Hfq is a bacterial RNA chaperone, and the target here was a Hfq sequence from Bacillus. The site was a surface of β-strands and adjoining loops, where hydrophobic side chains lay beside charged ones.

Target sequence: MGRNVMELQTKILDEIMNSKKEIELILVNGFRMKGTIEGHDKFSIVFKSNGNQQMIFKHAISTIVR

Starting antibody Fv: VH: QVQLQESGAGLVKPSETLSLTCGVAGGSISGYFWSWIRQPPGKGLEWIGEIYGSDNIFYNPSLKSRVTISVDTSKSQFSLKLSSVTAADTAVYYCARGSGEGISSSAFDYWGQGTLVTVSS VL: DIQMTQSPSILSASVGDRVTITCRASQSIFDMLAWYQQKPGKAPTLVIYDASKLASGVPSRFSGTESGTEFTLTISSLQPDDFATYYCQQGQLVPYTFGQGTKLEIK

Predicted structure:
């Protein structure tokens, strides 16, 4: 993974988290989740959906729809 | 106001490839999921697959080995290819937009009018 | 795959009736349920999204509710324009799946 891709990912996740906007995640297995990003680090995000927080590894995410 | 229109051959021989194109007018192709959905005559609806951008693709597992969906952003089009067709693939084929603007992207808010594709020798 | 079981298959009703169509998911889909109306020779049109929200331009006589994995489409006072086939669709997990349809017929 190139440096530009990691910088873009971090910027996008920060923008989404700071907006506090509900977004959709689509996991690589095709599962959809609606919720908010509550935090992120190098390998994972913390996602709040249906009243529950869970850590989701970034490699399990197919698409983020803002 | 977005408008979708399917185009392609209405008759395909068994074992050949079904090929359809959906033209998208009145809106951006970027930022939405785009789906193909089919309906055999007198029967229900079957989702074929969806694409977001150029590379985020999901296919119905029942068709995965035979289906290809692609986007041409410059032409505002997305396409369906379904290989090795049989009579069971005879259906009305619809293109559809996964919604946006405050509704879930897996609800289809705009549909093409549909095109019948018949698989017959 | 998530199976959507729709009932009834055929519903006969008169203008002015209150009608109810149900759809049951084989597992939790939360609120990711849409309802579509389809008239003969036409594409489906979105009626309800997110289980209970009206699509743009849909009359307020249409409503949707959910209880667990059971979803209901209600038309409070049936109009001539409402005779059509109705489909539910889950959008929680690919492949997205539809109910088999309910044909709403006059009388």
């Amino acid at each position: 993974m190139g440096r530009n891709v990691m910088e873009l990912q971090t910027k996008i996740l920060d923008e989404i988290m700071n907006s506090k906007k509900e977004i959709e995640l689509i996991l690589v297995n095709g599962f959809r989740m609606k919720g908010t990003i509550e935090g992120h680090d190098k390998f994972s995000i913390v996602f709040k959906s249906n009243g529950n927080q869970q850590m989701i590894f970034k490699h399990a995410i197919s698409t983020i729809v803002r | 106001q977005v408008q979708l229109q399917e185009s392609g051959a209405g008759l395909v021989k068994p074992s050949e490839t079904l090929s359809l194109t959906c033209g998208v007018a009145g809106g951006s192709i970027s930022g939405y999921f785009w789906s193909w959905i089919r309906q055999p005559p007198g029967k229900g609806l079957e989702w074929i697959g969806e694409i977001y951008g150029s590379d985020n693709i999901f296919y119905n597992p029942s068709l995965k080995s035979r289906v290809t969906i692609s986007v041409d952003t410059s032409k505002s089009q997305f396409s369906l290819k379904l290989s090795s067709v049989t009579a069971a693939d005879t259906a009305v084929y619809y293109c559809a937009r996964g919604s946006g603007e405050g509704i879930s992207s897996s609800a289809f808010d705009y549909w093409g009018q549909g095109t019948l594709v018949t698989v017959s020798s | 795959d998530i199976q959507m079981t729709q009932s009834p298959s055929i519903l006969s009703a008169s203008v002015g009736d209150r009608v109810t169509i149900t759809c049951r998911a084989s597992q939790s889909i939360f609120d990711m349920l849409a309802w579509y109306q389809q008239k003969p020779g036409k594409a489906p049109t979105l009626v309800i999204y997110d289980a209970s929200k009206l699509a743009s331009g849909v009359p307020s006589r249409f409503s949707g509710t959910e209880s667990g994995t059971e979803f209901t489409l209600t038309i409070s006072s049936l109009q001539p324009d409402d005779f059509a086939t109705y489909y539910c669709q889950q959008g929680q997990l690919v492949p997205y799946t539809f109910g088999q349809g309910t044909k709403l017929e006059i009388k």

Residues are numbered sequentially along each chain, and those of the antibody are marked heavy or light. At the start, aromatic side chains of the heavy chain covered target Ile26, Thr63 and Val65, the light chain ran along target Gly30 to Lys34, and both chains met at target Arg32. Nothing was measured at the bench: all structures and effects on binding were computed. Each candidate was compared with its parent, the best design up to that point.

## Light M32F

Light Met32, in CDR-L1, lay against target Arg32 and Lys34. Its replacement by phenylalanine was predicted to strengthen binding, and the candidate became the parent. The ring kept both contacts and added target Met33, while heavy Phe58 gained a contact with target Val28. A broad, rigid side chain probably covered this stretch of strand better than a flexible one.

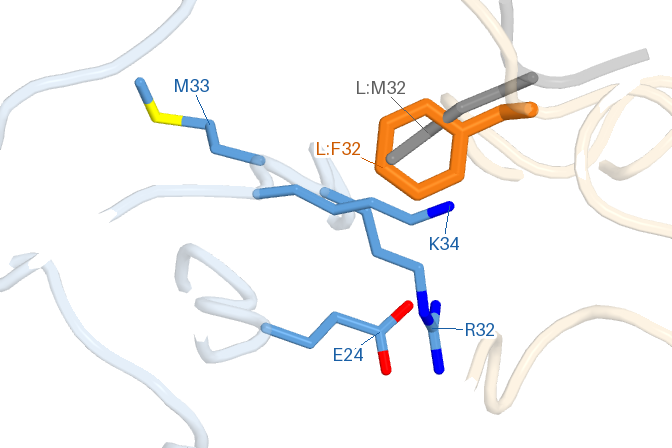
Light M32F beside target Glu24, Arg32, Met33 and Lys34, with the old side chain in gray, the new one in orange and target residues in blue. Only one of the repeated predictions is pictured each time, with dashes for its possible hydrogen bonds; the description keeps to bonds found in a majority of the models.

## Heavy S104R/S106K

Two CDR-H3 serines became basic residues. Heavy Ser104 had grazed target Glu24 and Lys34, and heavy Ser106 had rested on target Arg32. Computed binding went down sharply, and no reliable bound structure emerged. Long cationic side chains may have crowded and repelled the target's own, though the two effects could not be separated.

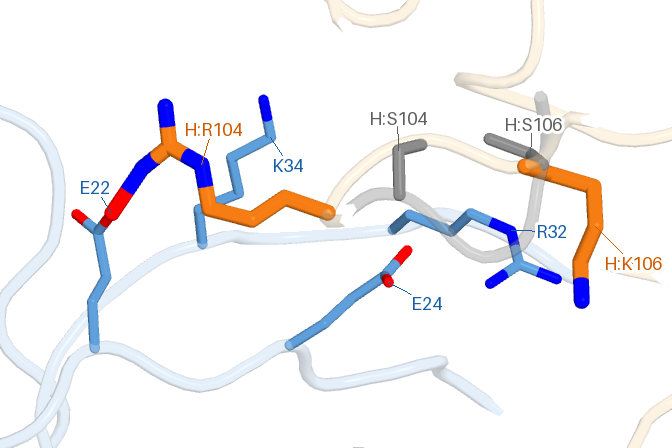
Heavy S104R/S106K with target Glu22, Glu24, Arg32 and Lys34.

## Light Q92W

Tryptophan replaced light Gln92, a CDR-L3 residue that leaned on target Phe31 and shared a main-chain hydrogen bond with target Arg32. Predicted affinity was far lower. The antibody could not be placed with confidence, but a plausible reading was that the bulky indole did not fit where the two backbones came together.

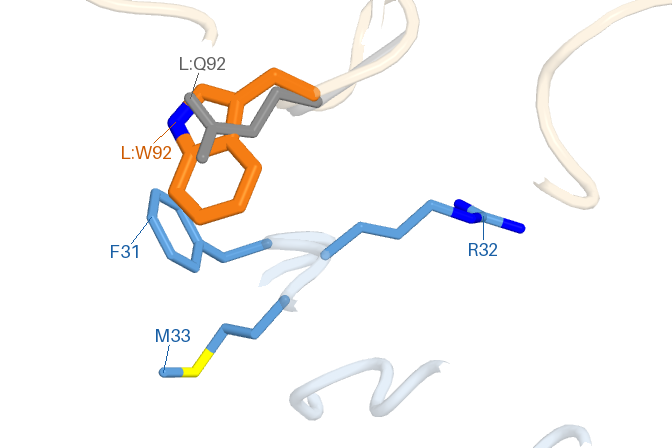
Light Q92W, laid onto the parent's pose, with target Phe31, Arg32 and Met33.

## Light D31N

Light Asp31 in CDR-L1 formed a salt bridge with target Lys34, and this candidate exchanged it for asparagine. The predicted effect was strongly negative, and the binding geometry was left uncertain. Because the two side chains are nearly the same size and shape, loss of the negative charge was the likely cause.

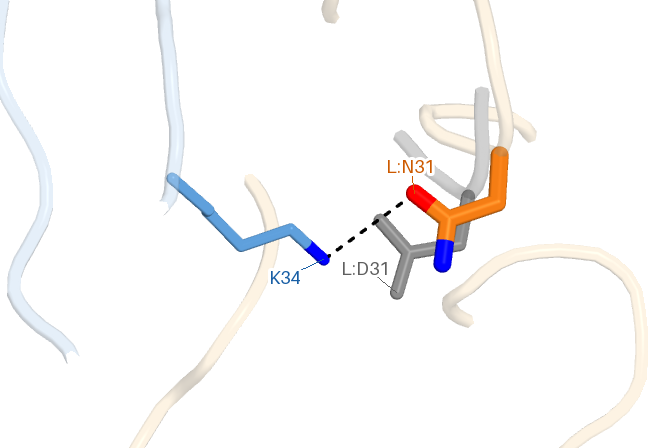
Light D31N and target Lys34.

## Light F32E/V94N

Glutamate replaced light Phe32, which covered target Arg32, Met33 and Lys34. Asparagine replaced light Val94 in CDR-L3, which touched target Gly30 and was hydrogen-bonded to it backbone to backbone. The candidate underperformed badly in silico and gave no dependable model of the complex. An acid may have been a poor exchange for the ring's packing, even between two basic residues, but the asparagine could also have contributed.

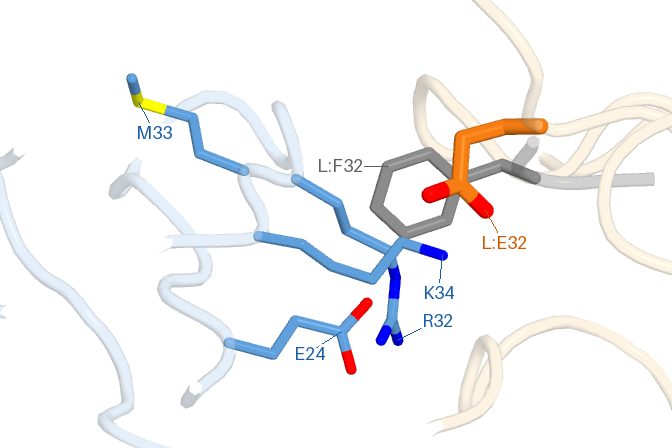
Light F32E among target Glu24, Arg32, Met33 and Lys34.

## Heavy F58L / light F32G

Heavy Phe58, which in CDR-H2 contacted target Ile26, Val28 and Gly30, became leucine. Light Phe32, lying over target Arg32 to Lys34, became glycine. Together the substitutions were predicted to weaken binding greatly, and no new contacts could be assigned. Nonpolar surface was probably lost on both chains, and glycine may also have loosened CDR-L1.

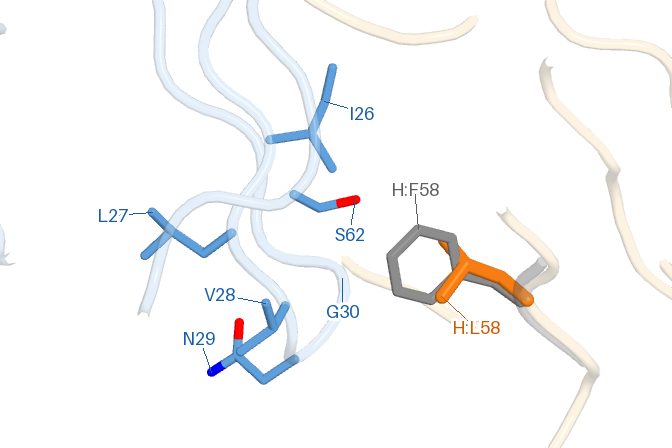
Heavy F58L, superimposed on the parent's pose, with target Ile26 to Gly30 and Ser62.

## Light D31E

Light Asp31, the salt-bridge partner of target Lys34, was lengthened to glutamate. Computed binding was essentially unchanged, and the parent was kept. The glutamate made only marginal contact with the lysine. Set beside the asparagine result, this suggested that a nearby negative charge mattered more than an exact salt-bridge geometry.

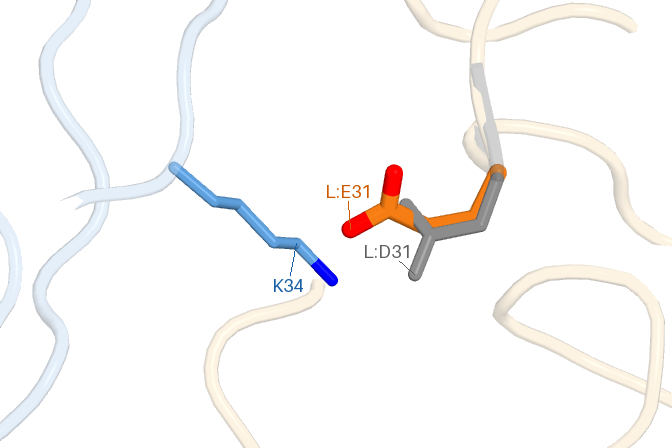
Light D31E next to target Lys34.

## Light L93R/Y96D

In CDR-L3, arginine replaced light Leu93, which rested on target Phe31, and aspartate replaced light Tyr96, which hydrogen-bonded to target Arg32. Predicted affinity was lower. Light Arg93 still lay on target Phe31, but light Asp96 scarcely reached target Arg32 and formed no salt bridge. Removing the ring may have left a gap, although the added positive charge could have shared the blame.

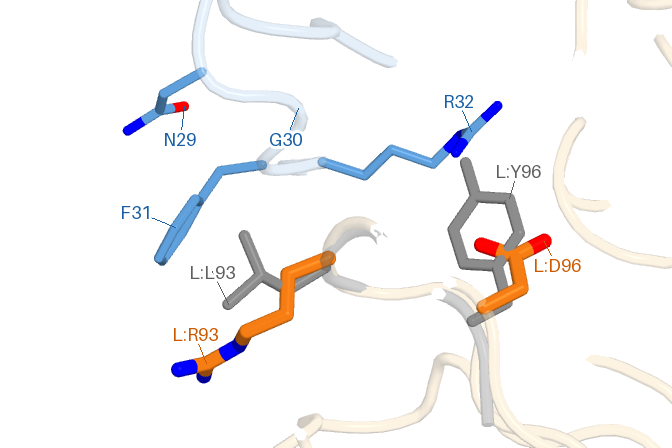
Light L93R/Y96D with target Asn29, Gly30, Phe31 and Arg32.

## Heavy F33Q

Heavy Phe33 in CDR-H1 sat on target Ile26 and Thr63. With glutamine in its place, computed binding dropped steeply and the complex could not be modelled reliably. A polar amide was presumably ill suited to a largely nonpolar patch, where it would shed water and find few hydrogen bonds in return.

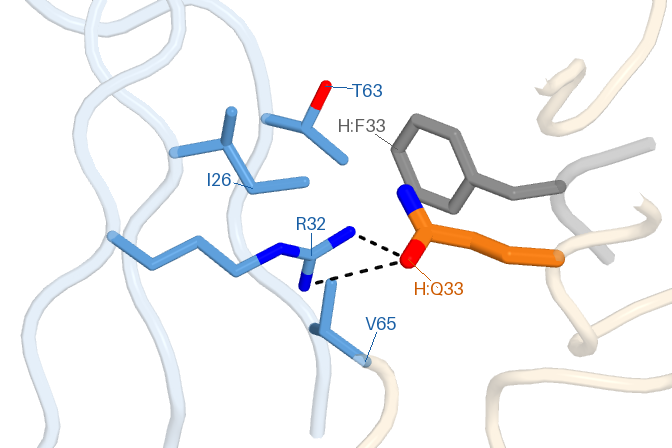
Heavy F33Q near target Ile26, Arg32, Thr63 and Val65.

## Heavy S105I

Isoleucine replaced heavy Ser105 in CDR-H3, whose backbone hydrogen-bonded to target Glu24 and whose hydroxyl bonded to both target Glu24 and Arg32. The predicted effect was large and negative. No trustworthy pose was obtained, but isoleucine cannot make the hydroxyl's bonds, and its branched bulk probably intruded on this polar cluster.

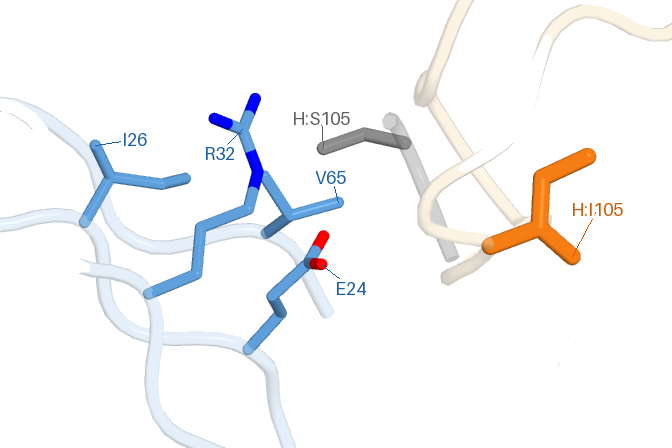
Heavy S105I, overlaid on the parent's pose, with target Glu24, Ile26, Arg32 and Val65.

## Light F30Y/V94T

Light Phe30, in CDR-L1 against target Asn50, became tyrosine, and light Val94, on target Gly30, became threonine. The candidate performed about as well as the parent in silico and was not carried forward. Tyrosine kept the contact with target Asn50, while threonine lost the packing on target Gly30 but preserved the main-chain hydrogen bond. Both resembled the residues they replaced in shape, which may explain the tolerance.

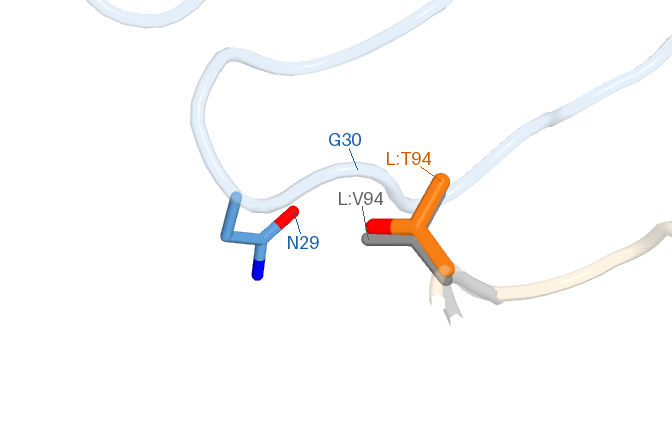
Light V94T with target Asn29 and Gly30.

## Light Q92R

This candidate put arginine in place of light Gln92, which contacted target Phe31 and paired with the backbone of target Arg32. The substitution was predicted to weaken binding. Both interactions survived, and heavy Ser104 even gained a hydrogen bond to target Lys34, so the contacts did not explain the loss. Extra positive charge near a basic strand was one possible cause.

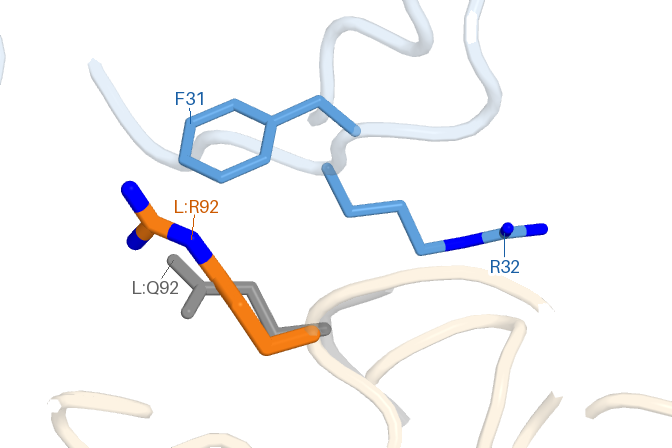
Light Q92R beside target Phe31 and Arg32.

## Light Y96F

Changing light Tyr96 to phenylalanine removed the hydroxyl that hydrogen-bonded to target Arg32. Computed binding went up, and this candidate became the parent. The ring now packed against the arginine, which had other polar partners in heavy Glu50 and Ser105. The hydroxyl may therefore have cost more to bury than its bond returned.

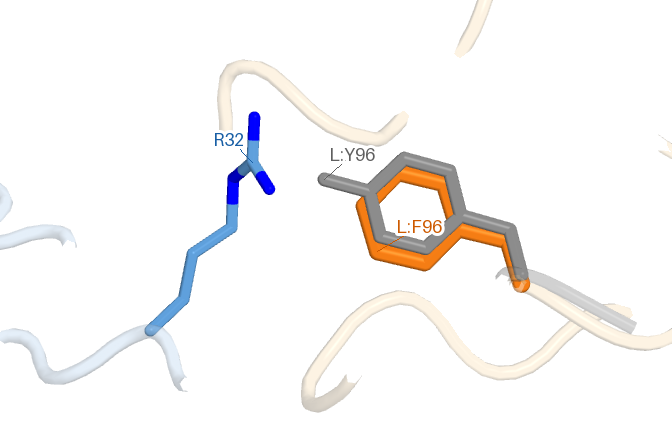
Light Y96F and target Arg32.

## Light L93D

Aspartate took the place of light Leu93, a packing partner of target Phe31. The candidate underperformed its parent in silico. The aspartate still touched the ring, and heavy Phe58 picked up target Asn29, but the main-chain hydrogen bond between light Val94 and target Gly30 disappeared. A charged group probably suited the aromatic surface poorly and disturbed the neighbouring backbone.

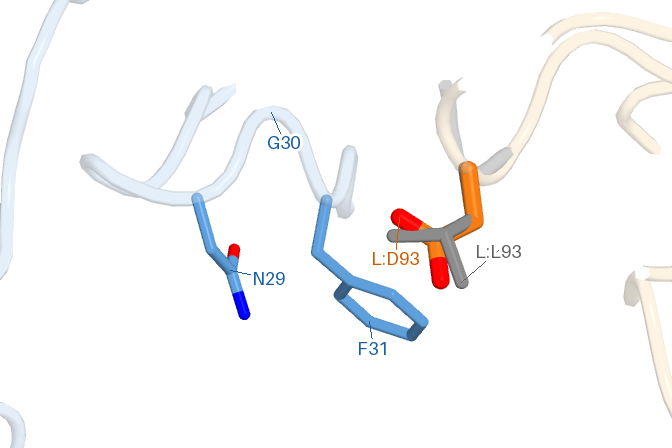
Light L93D with target Asn29, Gly30 and Phe31.

## Heavy D55G / light F30D

Heavy Asp55, a CDR-H2 residue with no persistent target contact, became glycine, and light Phe30, resting on target Asn50, became aspartate. Predicted affinity was higher, and both substitutions passed into the parent. Light Asp30 hydrogen-bonded to target Asn50, and heavy Asn56 gained a bond to the backbone of target Ser62, although heavy Phe58 lost touch with target Val28. Glycine may have let CDR-H2 settle differently, and the new acid may have complemented the basic strand, but neither was tested alone.

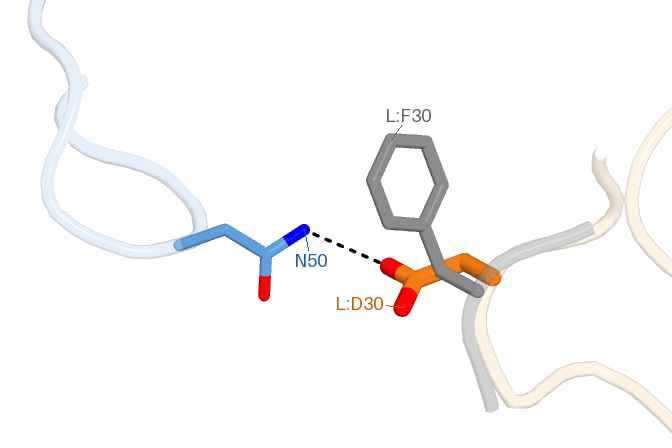
Light F30D next to target Asn50.

## Heavy F58L/S104R

Leucine replaced heavy Phe58, then on target Ile26 and Gly30, and arginine replaced heavy Ser104, at the fringe of target Glu24 and Lys34. The predicted effect was negative. The arginine formed a salt bridge with target Glu22 but pressed against the like-charged target Lys34, and the leucine only brushed the target. Heavy Ser106 left target Arg32, and the hydrogen bonds from heavy Asn56 to target Ser62 and from light Val94 to target Gly30 were lost. One new ion pair apparently could not repay such scattered losses.

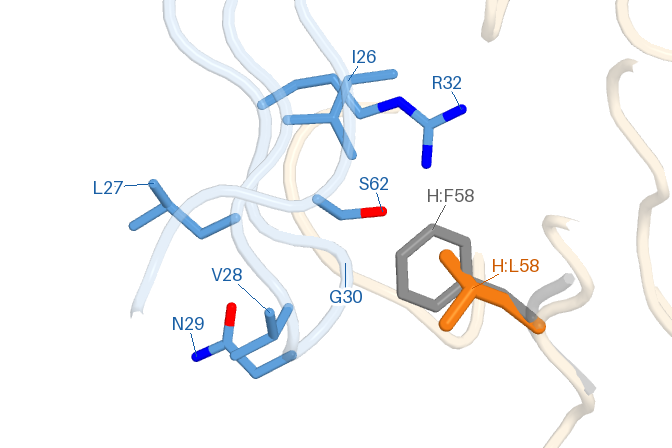
Heavy F58L with target Ile26 to Gly30, Arg32 and Ser62.

## Heavy F33L

Heavy Phe33, in contact with target Ile26 and Thr63, was changed to leucine. Predicted affinity stayed about level, and the parent was retained. Leucine kept target Ile26 but not Thr63, while heavy Phe58 regained target Val28. Given the result with glutamine, the position seemed to need hydrophobic character more than an aromatic ring.

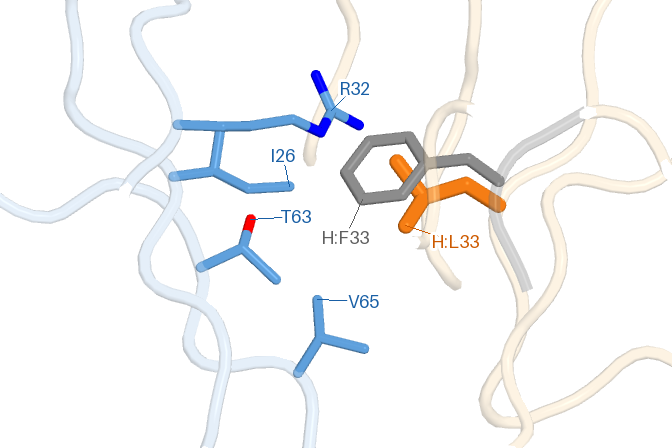
Heavy F33L among target Ile26, Arg32, Thr63 and Val65.

## The resulting design

The best design of the series carried heavy D55G and light F30D/M32F/Y96F. It far outperformed the starting antibody in silico, and its interface was modelled with confidence.

Final sequence: VH: QVQLQESGAGLVKPSETLSLTCGVAGGSISGYFWSWIRQPPGKGLEWIGEIYGSGNIFYNPSLKSRVTISVDTSKSQFSLKLSSVTAADTAVYYCARGSGEGISSSAFDYWGQGTLVTVSS VL: DIQMTQSPSILSASVGDRVTITCRASQSIDDFLAWYQQKPGKAPTLVIYDASKLASGVPSRFSGTESGTEFTLTISSLQPDDFATYYCQQGQLVPFTFGQGTKLEIK

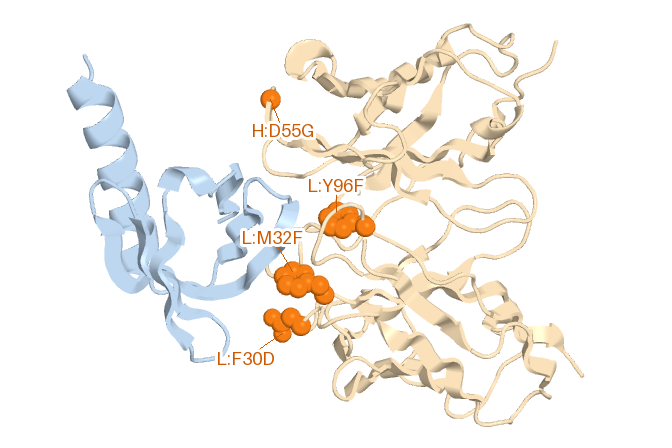
The whole final complex, with the target in pale blue, the antibody in pale orange and the side chains that differ from the start as orange spheres.

The predictions favored a binder that surrounded target Arg32 with both polar and nonpolar partners. Heavy Glu50 supplied a salt bridge, the small heavy Ser105 linked the arginine to target Glu24, and phenylalanines at light 32 and 96 packed against it. Target Lys34 was met by light Asp31 and Asp50, with either acid serving at light 31.

On one flank, light Gln92 and Val94 paired with the target backbone, and a nonpolar light Leu93 lay on target Phe31. On the other, the patch around target Ile26 favored a hydrophobic residue at heavy 33 and probably a ring at heavy 58, although the latter was only changed alongside other positions. Glycine at heavy 55 and aspartate at light 30 were favored as a pair.

The predictions argued against neutralizing light 31, placing a polar amide at heavy 33 or an acid at light 93, and adding hydrophobic bulk at heavy 105 or light 92. Every candidate that brought arginine or lysine into CDR-H3 or CDR-L3 also had lower predicted affinity, as might be expected opposite a strand that already carried two positive charges.